The starting design was a nanobody set against a flavodoxin-like domain-containing protein from Bifidobacterium. All structures and binding outcomes described here were computed predictions, not measurements.

Target sequence: MVVVYFSRAGENYGVGNVKVGNTAKLAEAIAEETDAPLIEITRNEPYPEGYDEATSVAQDERRDNARPQITLNGDADALESADIIFLGHPIWWGDAPMPIYTFLEGRDWAGKTIHPFCTHEGSGLGSTPNNIADATGAIVKTGLAVRGTDAQNNADKTAKAVSEWIAKAGL

Starting nanobody: QVQLQESGGGLVQAGGSLRLSCAASGSTISDYMTTWYRQAPGKQREWVATMFDDGFTKYASSVEGRFTLSRDNAKNTVYLQMNSLKPEDTAVYYCNLMRLDYDYWGQGTQVTVSS

The two are predicted to dock like this:
């Protein structure tokens, strides 16, 4: 099992300017529960730290269906050998951020199972599990949605939600 | 506190027209991406149309050419003009205002298209 995620530090809704993004907090809680290694997806050109500037860049990417260049930070061999991938992202503009689609496309997902997770501020997962299934053809399981404010400020609630989700998945 | 109020739904004959309104309070609607979704009983919520904060619009293929988004910034309102309505357009229509990582939802307005 591996945990693969995209997250943005800096200015975020409801939590201020954070050094560790909301989704990174949730990914860490999942890795602690599962003992799985963490792999961070980063955009090669970093998103702006400021909220409004990041909003504009991300909106243009989503509108244009862009595939920004990315780097995977972590154990690439663990990723290639894993059959179970926890895939994490914030909800941006009602979808996964475009770096997630860069990661998903051009990889062979045969025999892989994806457990999606997200941080959000009210939307839940939305259509993102279906969008991931369409992009990959992988088996996509029931996902976890956690509010970004809870991931930052309510570690016990977040850990409980993660533990219950992992248990329901039989993992 | 941001609040959204949808209005303009109702019963209409097939081929008719309705104009839905999404009026915002507590925020400036032109700072947001405005999306209309619809949900028929027993079905998943379906994307209908989006207006970006710069005014650019996109439509689902099932409604393109029949539905038109517009915005009146002075009234803080986005409109969905629905023409050539079909029975399959029958649903509760929801307005959503979205920024990068958060959104607000209205309570919905019923549209019923009779054959």
């Amino acid at each position: 099992m591996v945990v693969v995620y995209f997250s943005r530090a800096g200015e975020n809704y409801g939590v201020g300017n954070v050094k560790v993004g909301n989704t990174a907090k949730l990914a860490e809680a999942i890795a602690e529960e599962t003992d799985a290694p963490l792999i961070e997806i980063t955009r090669n050109e970093p998103y702006p730290e400021g909220y409004d500037e990041a909003t504009s860049v991300a909106q243009d990417e989503r509108r244009d269906n862009a595939r920004p260049q990315i780097t995977l930070n972590g154990d690439a061999d663990a990723l290639e050998s894993a059959d179970i991938i926890f895939l994490g992202h914030p909800i941006w503009w009602g979808d996964a951020p475009m770096p997630i689609y860069t990661f998903l496309e051009g990889r062979d997902w045969a025999g892989k199972t994806i457990h999606p997770f997200c941080t959000h501020e009210g939307s839940g997962l939305g259509s993102t599990p279906n969008n991931i299934a369409d992009a990959t053809g992988a088996i996509v399981k029931t996902g976890l949605a956690v509010r970004g404010t809870d991931a930052q400020n309510n570690a016990d609630k977040t850990a409980k939600a993660v533990s219950e989700w992992i248990a329901k998945a039989g993992l | 506190q941001v609040q959204l109020q949808e209005s303009g739904g109702g019963l209409v004959q097939a081929g008719g027209s309705l104009r839905l309104s999404c009026a915002a309070s507590g925020s400036t609607i032109s700072d947001y991406m405005t999306t209309w979704y619809r949900q028929a009983p027993g079905k998943q919520r379906e994307w209908v149309a989006t207006m970006f904060d710069d005014g650019f619009t996109k439509y689902a293929s099932s409604v393109e050419g029949r539905f038109t988004l517009s915005r009146d910034n002075a009234k803080n309102t986005v409109y969905l003009q629905m023409n050539s309505l079909k029975p399959e357009d029958t649903a509760v229509y929801y307005c959503n205002l979205m920024r990068l990582d958060y959104d607000y939802w209205g309570q919905g307005t019923q549209v019923t298209v009779s054959s």

Residues are numbered sequentially along each chain, not by an antibody convention. The nanobody's CDR2 lay against a target helix, where F52 touched target Q59 and R63, F56 rested on R63, D54 formed a salt bridge with it, and K58 hydrogen-bonded to its backbone. M33 of CDR1 joined M98 and L100 of CDR3 around the target's loop residue W93. Further along CDR3, D101 and Y102 reached target Y13 and Y51.

The first trial made the CDR3 substitution L100→P, and the modelled interface was plausibly more stable. Proline gave up leucine's contacts with target Y51, A54 and W92, but kept those with T55 and W93, including the backbone hydrogen bond to W93. Binder R99 lost its salt bridge to target D52 and binder Y102 lost some packing, while binder D101 gained packing against target Y13 and E121 and a backbone bond to E121. Proline restricts the backbone and may have favored this rearranged loop. The variant became the parent, the design on which further substitutions were made.

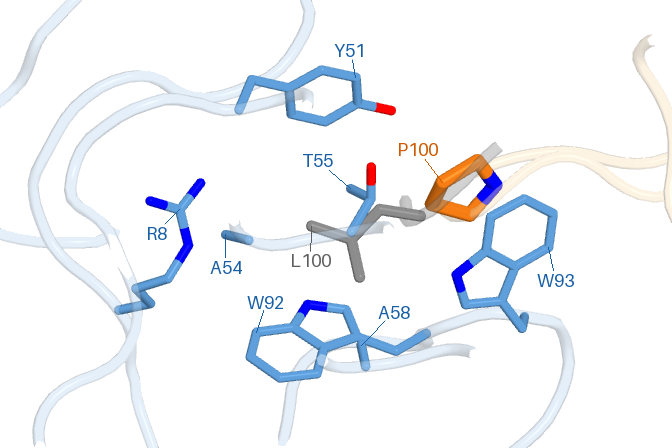
L100→P beside target Y51, T55, W92 and W93, with the old side chain gray, the new one orange and target residues blue. Here and below, any dashes link polar atoms that lie close in one sampled model; some don't hold up in repeat predictions, and the text doesn't count them.

Trial 2 combined M98→Q, Y102→L and D103→A, giving reason to expect much weaker binding. In the parent, these CDR3 residues had touched target W93 and G94, Y13, and S123, respectively. The variant could not be placed reliably on the target, and no single substitution could be blamed.

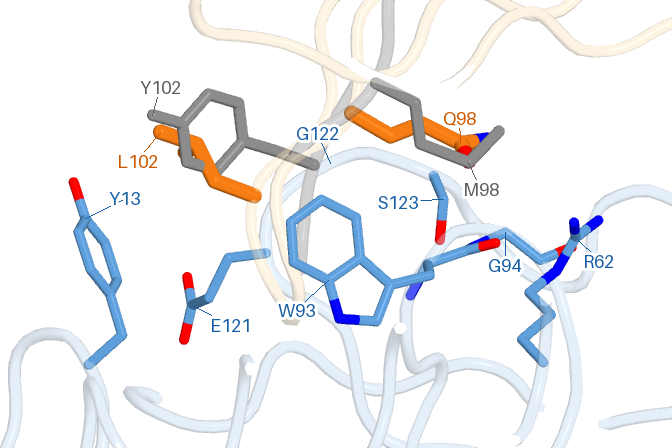
Y102→L and M98→Q near target Y13, W93 and G94.

Trial 3 introduced M33→I, M98→Q and the reversion P100→L, and was predicted to be far worse than the parent. I33 exchanged target R62 for Q59, and Q98 lost target G94, though both still met W93. Much of the starting CDR3 arrangement returned, and binder D101 lost its packing and backbone bond with target E121. Those losses may have mattered, but the substitutions were not separated.

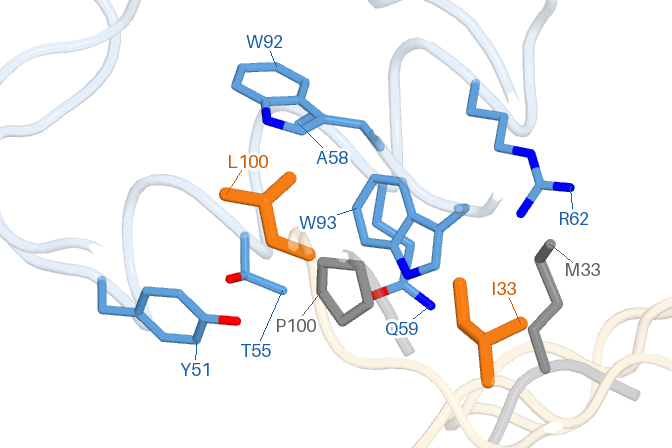
P100→L and M33→I near target T55, Q59, R62 and W93.

After Y102→A in trial 4, the modelled interface was plausibly much less stable. The tyrosine had rested against target Y13, whereas alanine only grazed target E121, G122 and S123. Binder K58 also lost its bond to the target R63 backbone. A methyl group apparently could not replace the contact between two aromatic side chains.

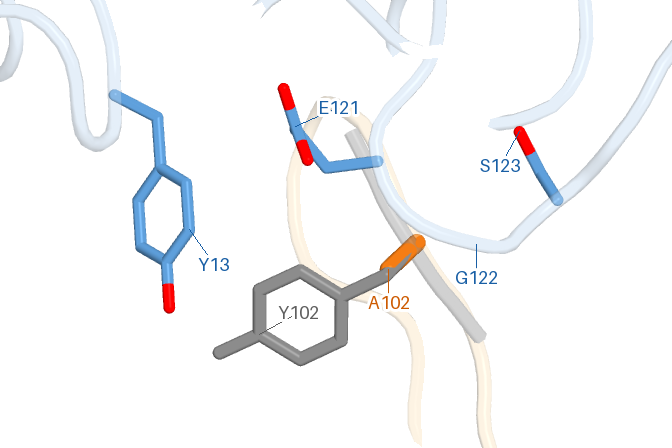
Y102→A with target Y13 and E121 to S123.

Trial 5 joined F52→V, Y102→F and D103→S, and binding was expected to be much weaker. The original residues had met target Q59 and R63, Y13, and S123, so contacts in both CDR2 and CDR3 were altered at once. No dependable arrangement emerged to show which mattered most.

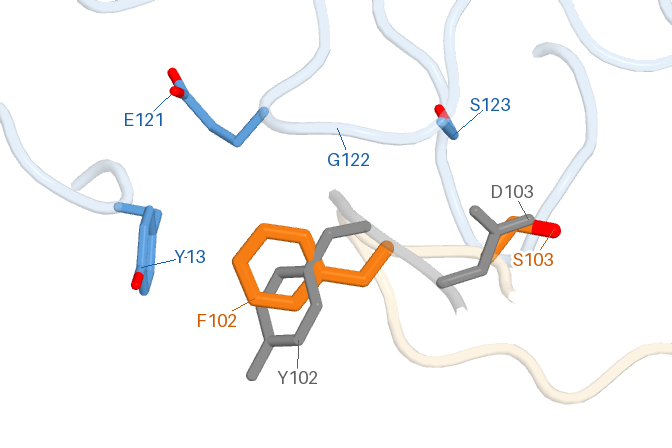
Y102→F and D103→S beside target Y13 and S123.

In trial 6, Y102→K fared far worse than the parent in prediction, and the nanobody had no well-defined position. A flexible, positively charged chain was probably a poor substitute for the ring against target Y13, even with the acidic target E121 nearby.

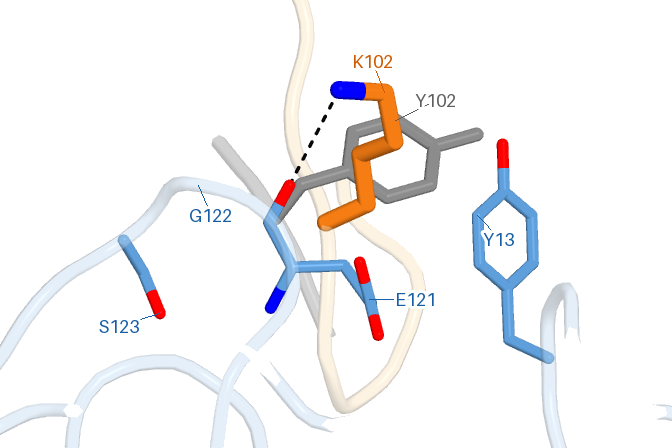
Y102→K near target Y13 and E121.

Trial 7 brought together M33→G, M98→Y and P100→L, leaving a predicted interface that was much less stable. Glycine lost methionine's contacts with target R62 and W93. Y98 hydrogen-bonded to the target W93 backbone, and L100 regained target Y51 and W92. The whole nanobody shifted, however: its F52 moved from target R63 to R62 and W93, and its K58 lost a hydrogen bond and approached the like-charged target R62. The local gains seemingly did not repay this disturbance.

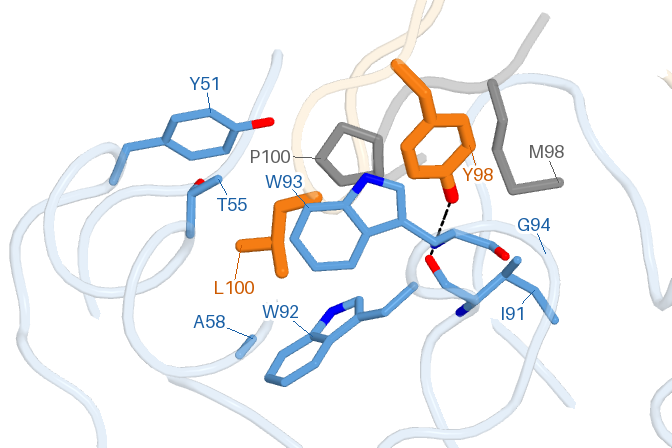
P100→L and M98→Y around target Y51, W92 and W93.

Trial 8 placed D53→P in CDR2, with binding expected to be neither stronger nor weaker. Aspartate had only brushed target Q59 and W93. Proline settled against both, and binder K58 gained a bond to the target R62 backbone. The added contacts brought no evident benefit, and the parent was retained.

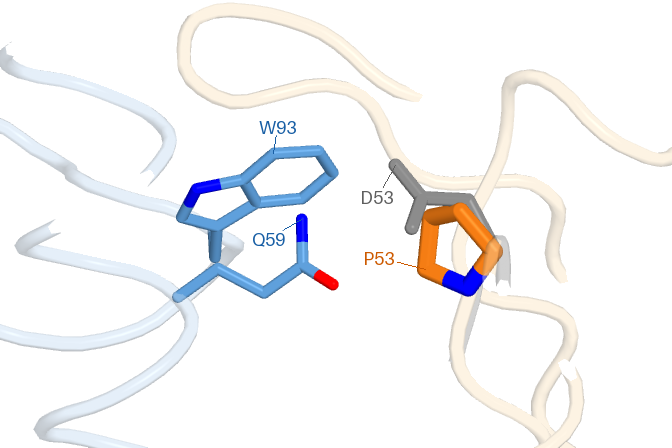
D53→P beside target Q59 and W93.

Trial 9 tested D101→N, which was predicted to be worse than the parent. Asparagine kept the hydrogen bond to target Y51 and the backbone bond to E121, but lost packing against target Y13 and E121 and the bonds to G122 and S123. Because the two side chains are similar in size, the result suggested that the carboxylate helped seat this part of CDR3.

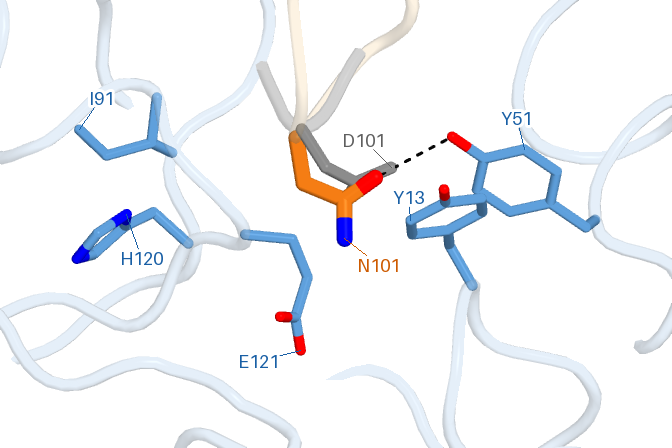
D101→N among target Y13, Y51 and E121.

With M33→D, K58→D and D101→R in trial 10, the computed interface was plausibly far less stable. No trustworthy placement was found. The substitutions put a charge beside target W93 and reversed the charges of two hydrogen-bonding binder residues, and any of these changes could have been costly.

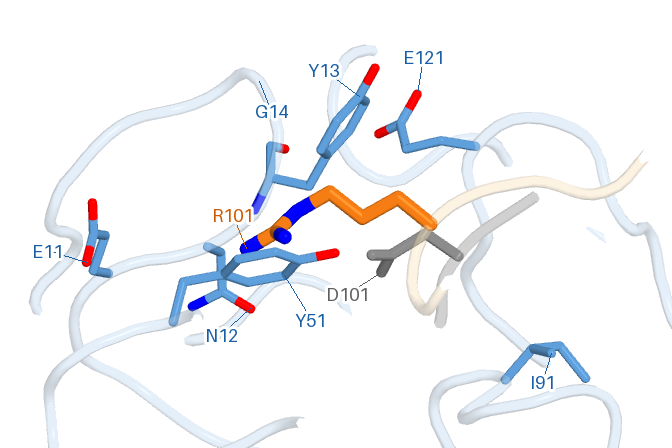
D101→R, laid onto the parent's pose, near target Y13, Y51 and E121.

Trial 11, Y102→G, gave reason to expect much weaker binding. Glycine removed the side chain that had met target Y13, and the variant's position was uncertain. Added flexibility may have contributed, but loss of the tyrosine was the explanation shared with alanine and lysine.

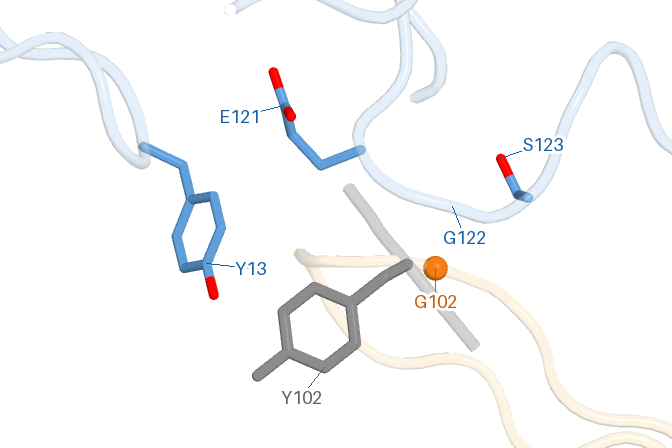
Y102→G with target Y13 and E121 to S123.

In trial 12, D103→L was predicted to fall far below the parent. Leucine touched target S123 as aspartate had, although binder D101 lost its backbone bond to that serine. So small a change in contacts hinted that the acidic character of position 103 mattered more than its packing.

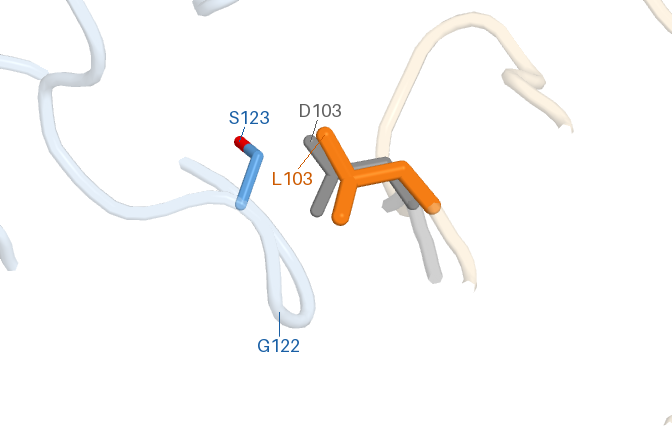
D103→L beside target G122 and S123.

Trial 13 combined M98→W, P100→V and D101→K, and the interface was predicted to be much less stable. Together they added bulk beside target W93, removed the proline's constraint and reversed the charge facing target Y51. Without a reliable model of the complex, their effects could not be told apart.

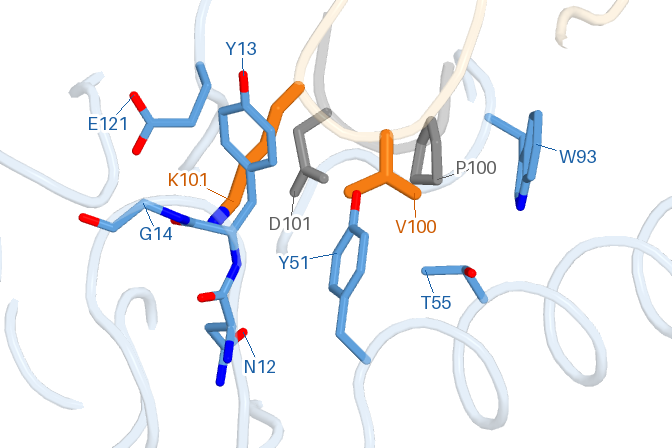
D101→K and P100→V, laid onto the parent's pose, near target Y13, Y51 and W93.

Trial 14 made M98→A, and expected binding stayed about the same. Methionine had lain against target W93 and G94, while alanine scarcely reached W93, and binder D101 lost its backbone bond to target G122. The methionine thus appeared to contribute little despite its place in the interface. The parent kept M98.

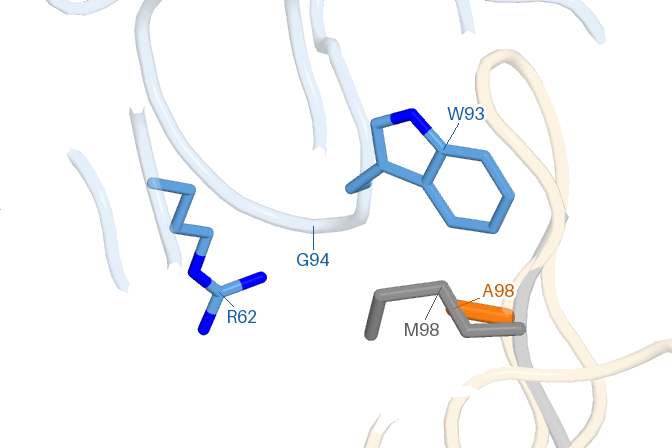
M98→A beside target W93 and G94.

In trial 15, D103→H gave a far worse prediction than the parent. Histidine still touched target S123, so the contacts did not explain the result. Like leucine, however, it removed a negative charge.

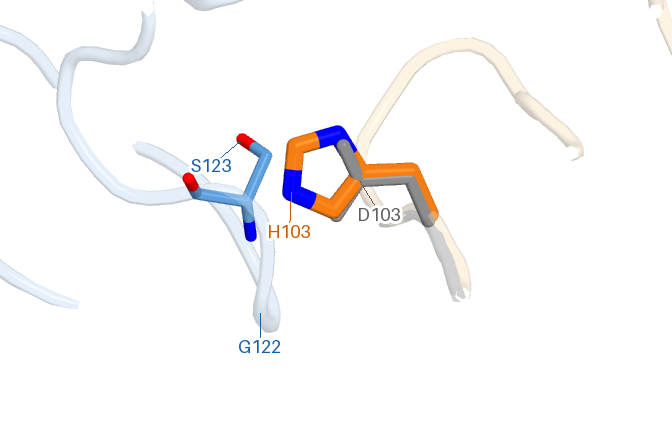
D103→H beside target G122 and S123.

After D101→E in trial 16, the modelled interface was plausibly more stable. Glutamate preserved aspartate's contacts, added packing against target Y51 and H120, and gained a backbone-to-backbone bond with target S123. Its extra methylene probably let it fill the site more fully while keeping the charge that asparagine had lacked. This variant, carrying P100 and E101, became the parent.

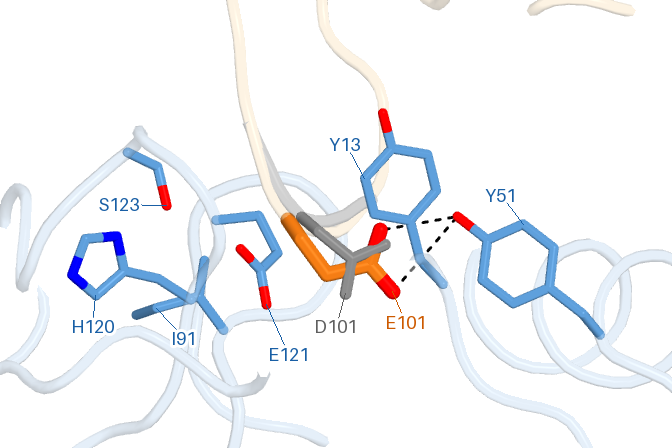
D101→E among target Y13, Y51, H120, E121 and S123.

Trial 17 introduced D53→T, D54→E and D103→E, and there was reason to expect stronger binding. Where aspartate had made only glancing contact, T53 lay against target Q59 and W93 and hydrogen-bonded to Q59 through both side chain and backbone. E54 kept the salt bridge to target R63, though it came near the like-charged target D60. E103 only brushed target S123, as D103 had in this parent. The threonine's bonds offered a likely explanation, but its effect was not isolated. All three substitutions passed into the new parent.

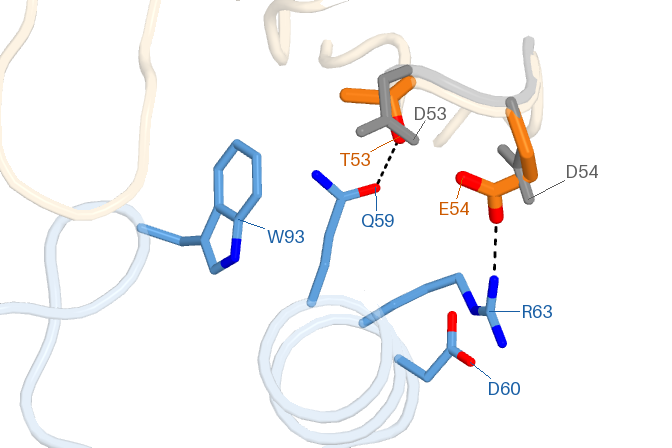
D53→T and D54→E with target Q59, D60, R63 and W93.

Trial 18 tested Y102→F alone, and the prediction was worse than for the parent. Phenylalanine retained target Y13 and added contacts with target E121 and G122, while binder M33 lost target R62. The penalty was milder than those seen earlier with alanine, lysine or glycine, suggesting that the ring supplied part of tyrosine's value. The hydroxyl seemed to matter too, although no hydrogen bond accounted for this. Y102 was kept.

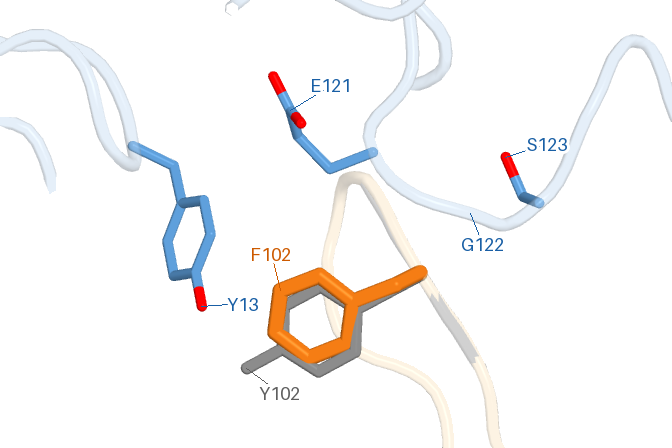
Y102→F near target Y13, E121 and G122.

The best design was therefore that of trial 17, carrying D53→T, D54→E, L100→P, D101→E and D103→E. It was predicted to bind far better than the starting nanobody, and its interface was modelled with confidence.

Final nanobody: QVQLQESGGGLVQAGGSLRLSCAASGSTISDYMTTWYRQAPGKQREWVATMFTEGFTKYASSVEGRFTLSRDNAKNTVYLQMNSLKPEDTAVYYCNLMRPEYEYWGQGTQVTVSS

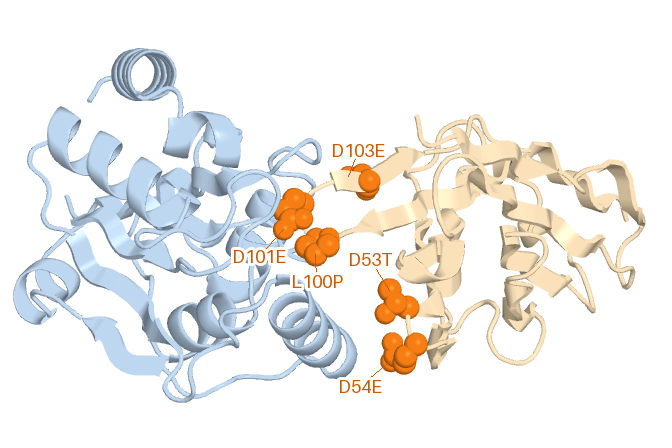
The final complex, with the target pale blue, the binder pale orange and side chains that differ from the start as orange spheres.

Against this target, the predictions favored a particular run of CDR3 residues: proline at 100 against target T55 and W93, glutamate at 101 between target Y51 and the H120 to S123 segment, tyrosine at 102 against target Y13, and an acidic residue at 103. In CDR2, the favored design paired threonine at 53 with target Q59 and surrounded target R63 with aromatic residues at 52 and 56, an acid at 54 and lysine at 58, although their separate contributions were not established. Binder position 98 tolerated alanine, and 53 tolerated proline. The predictions argued against replacing Y102, even with phenylalanine, against removing the negative charge at 101 or 103, and against treating added contacts alone as evidence of a better binder.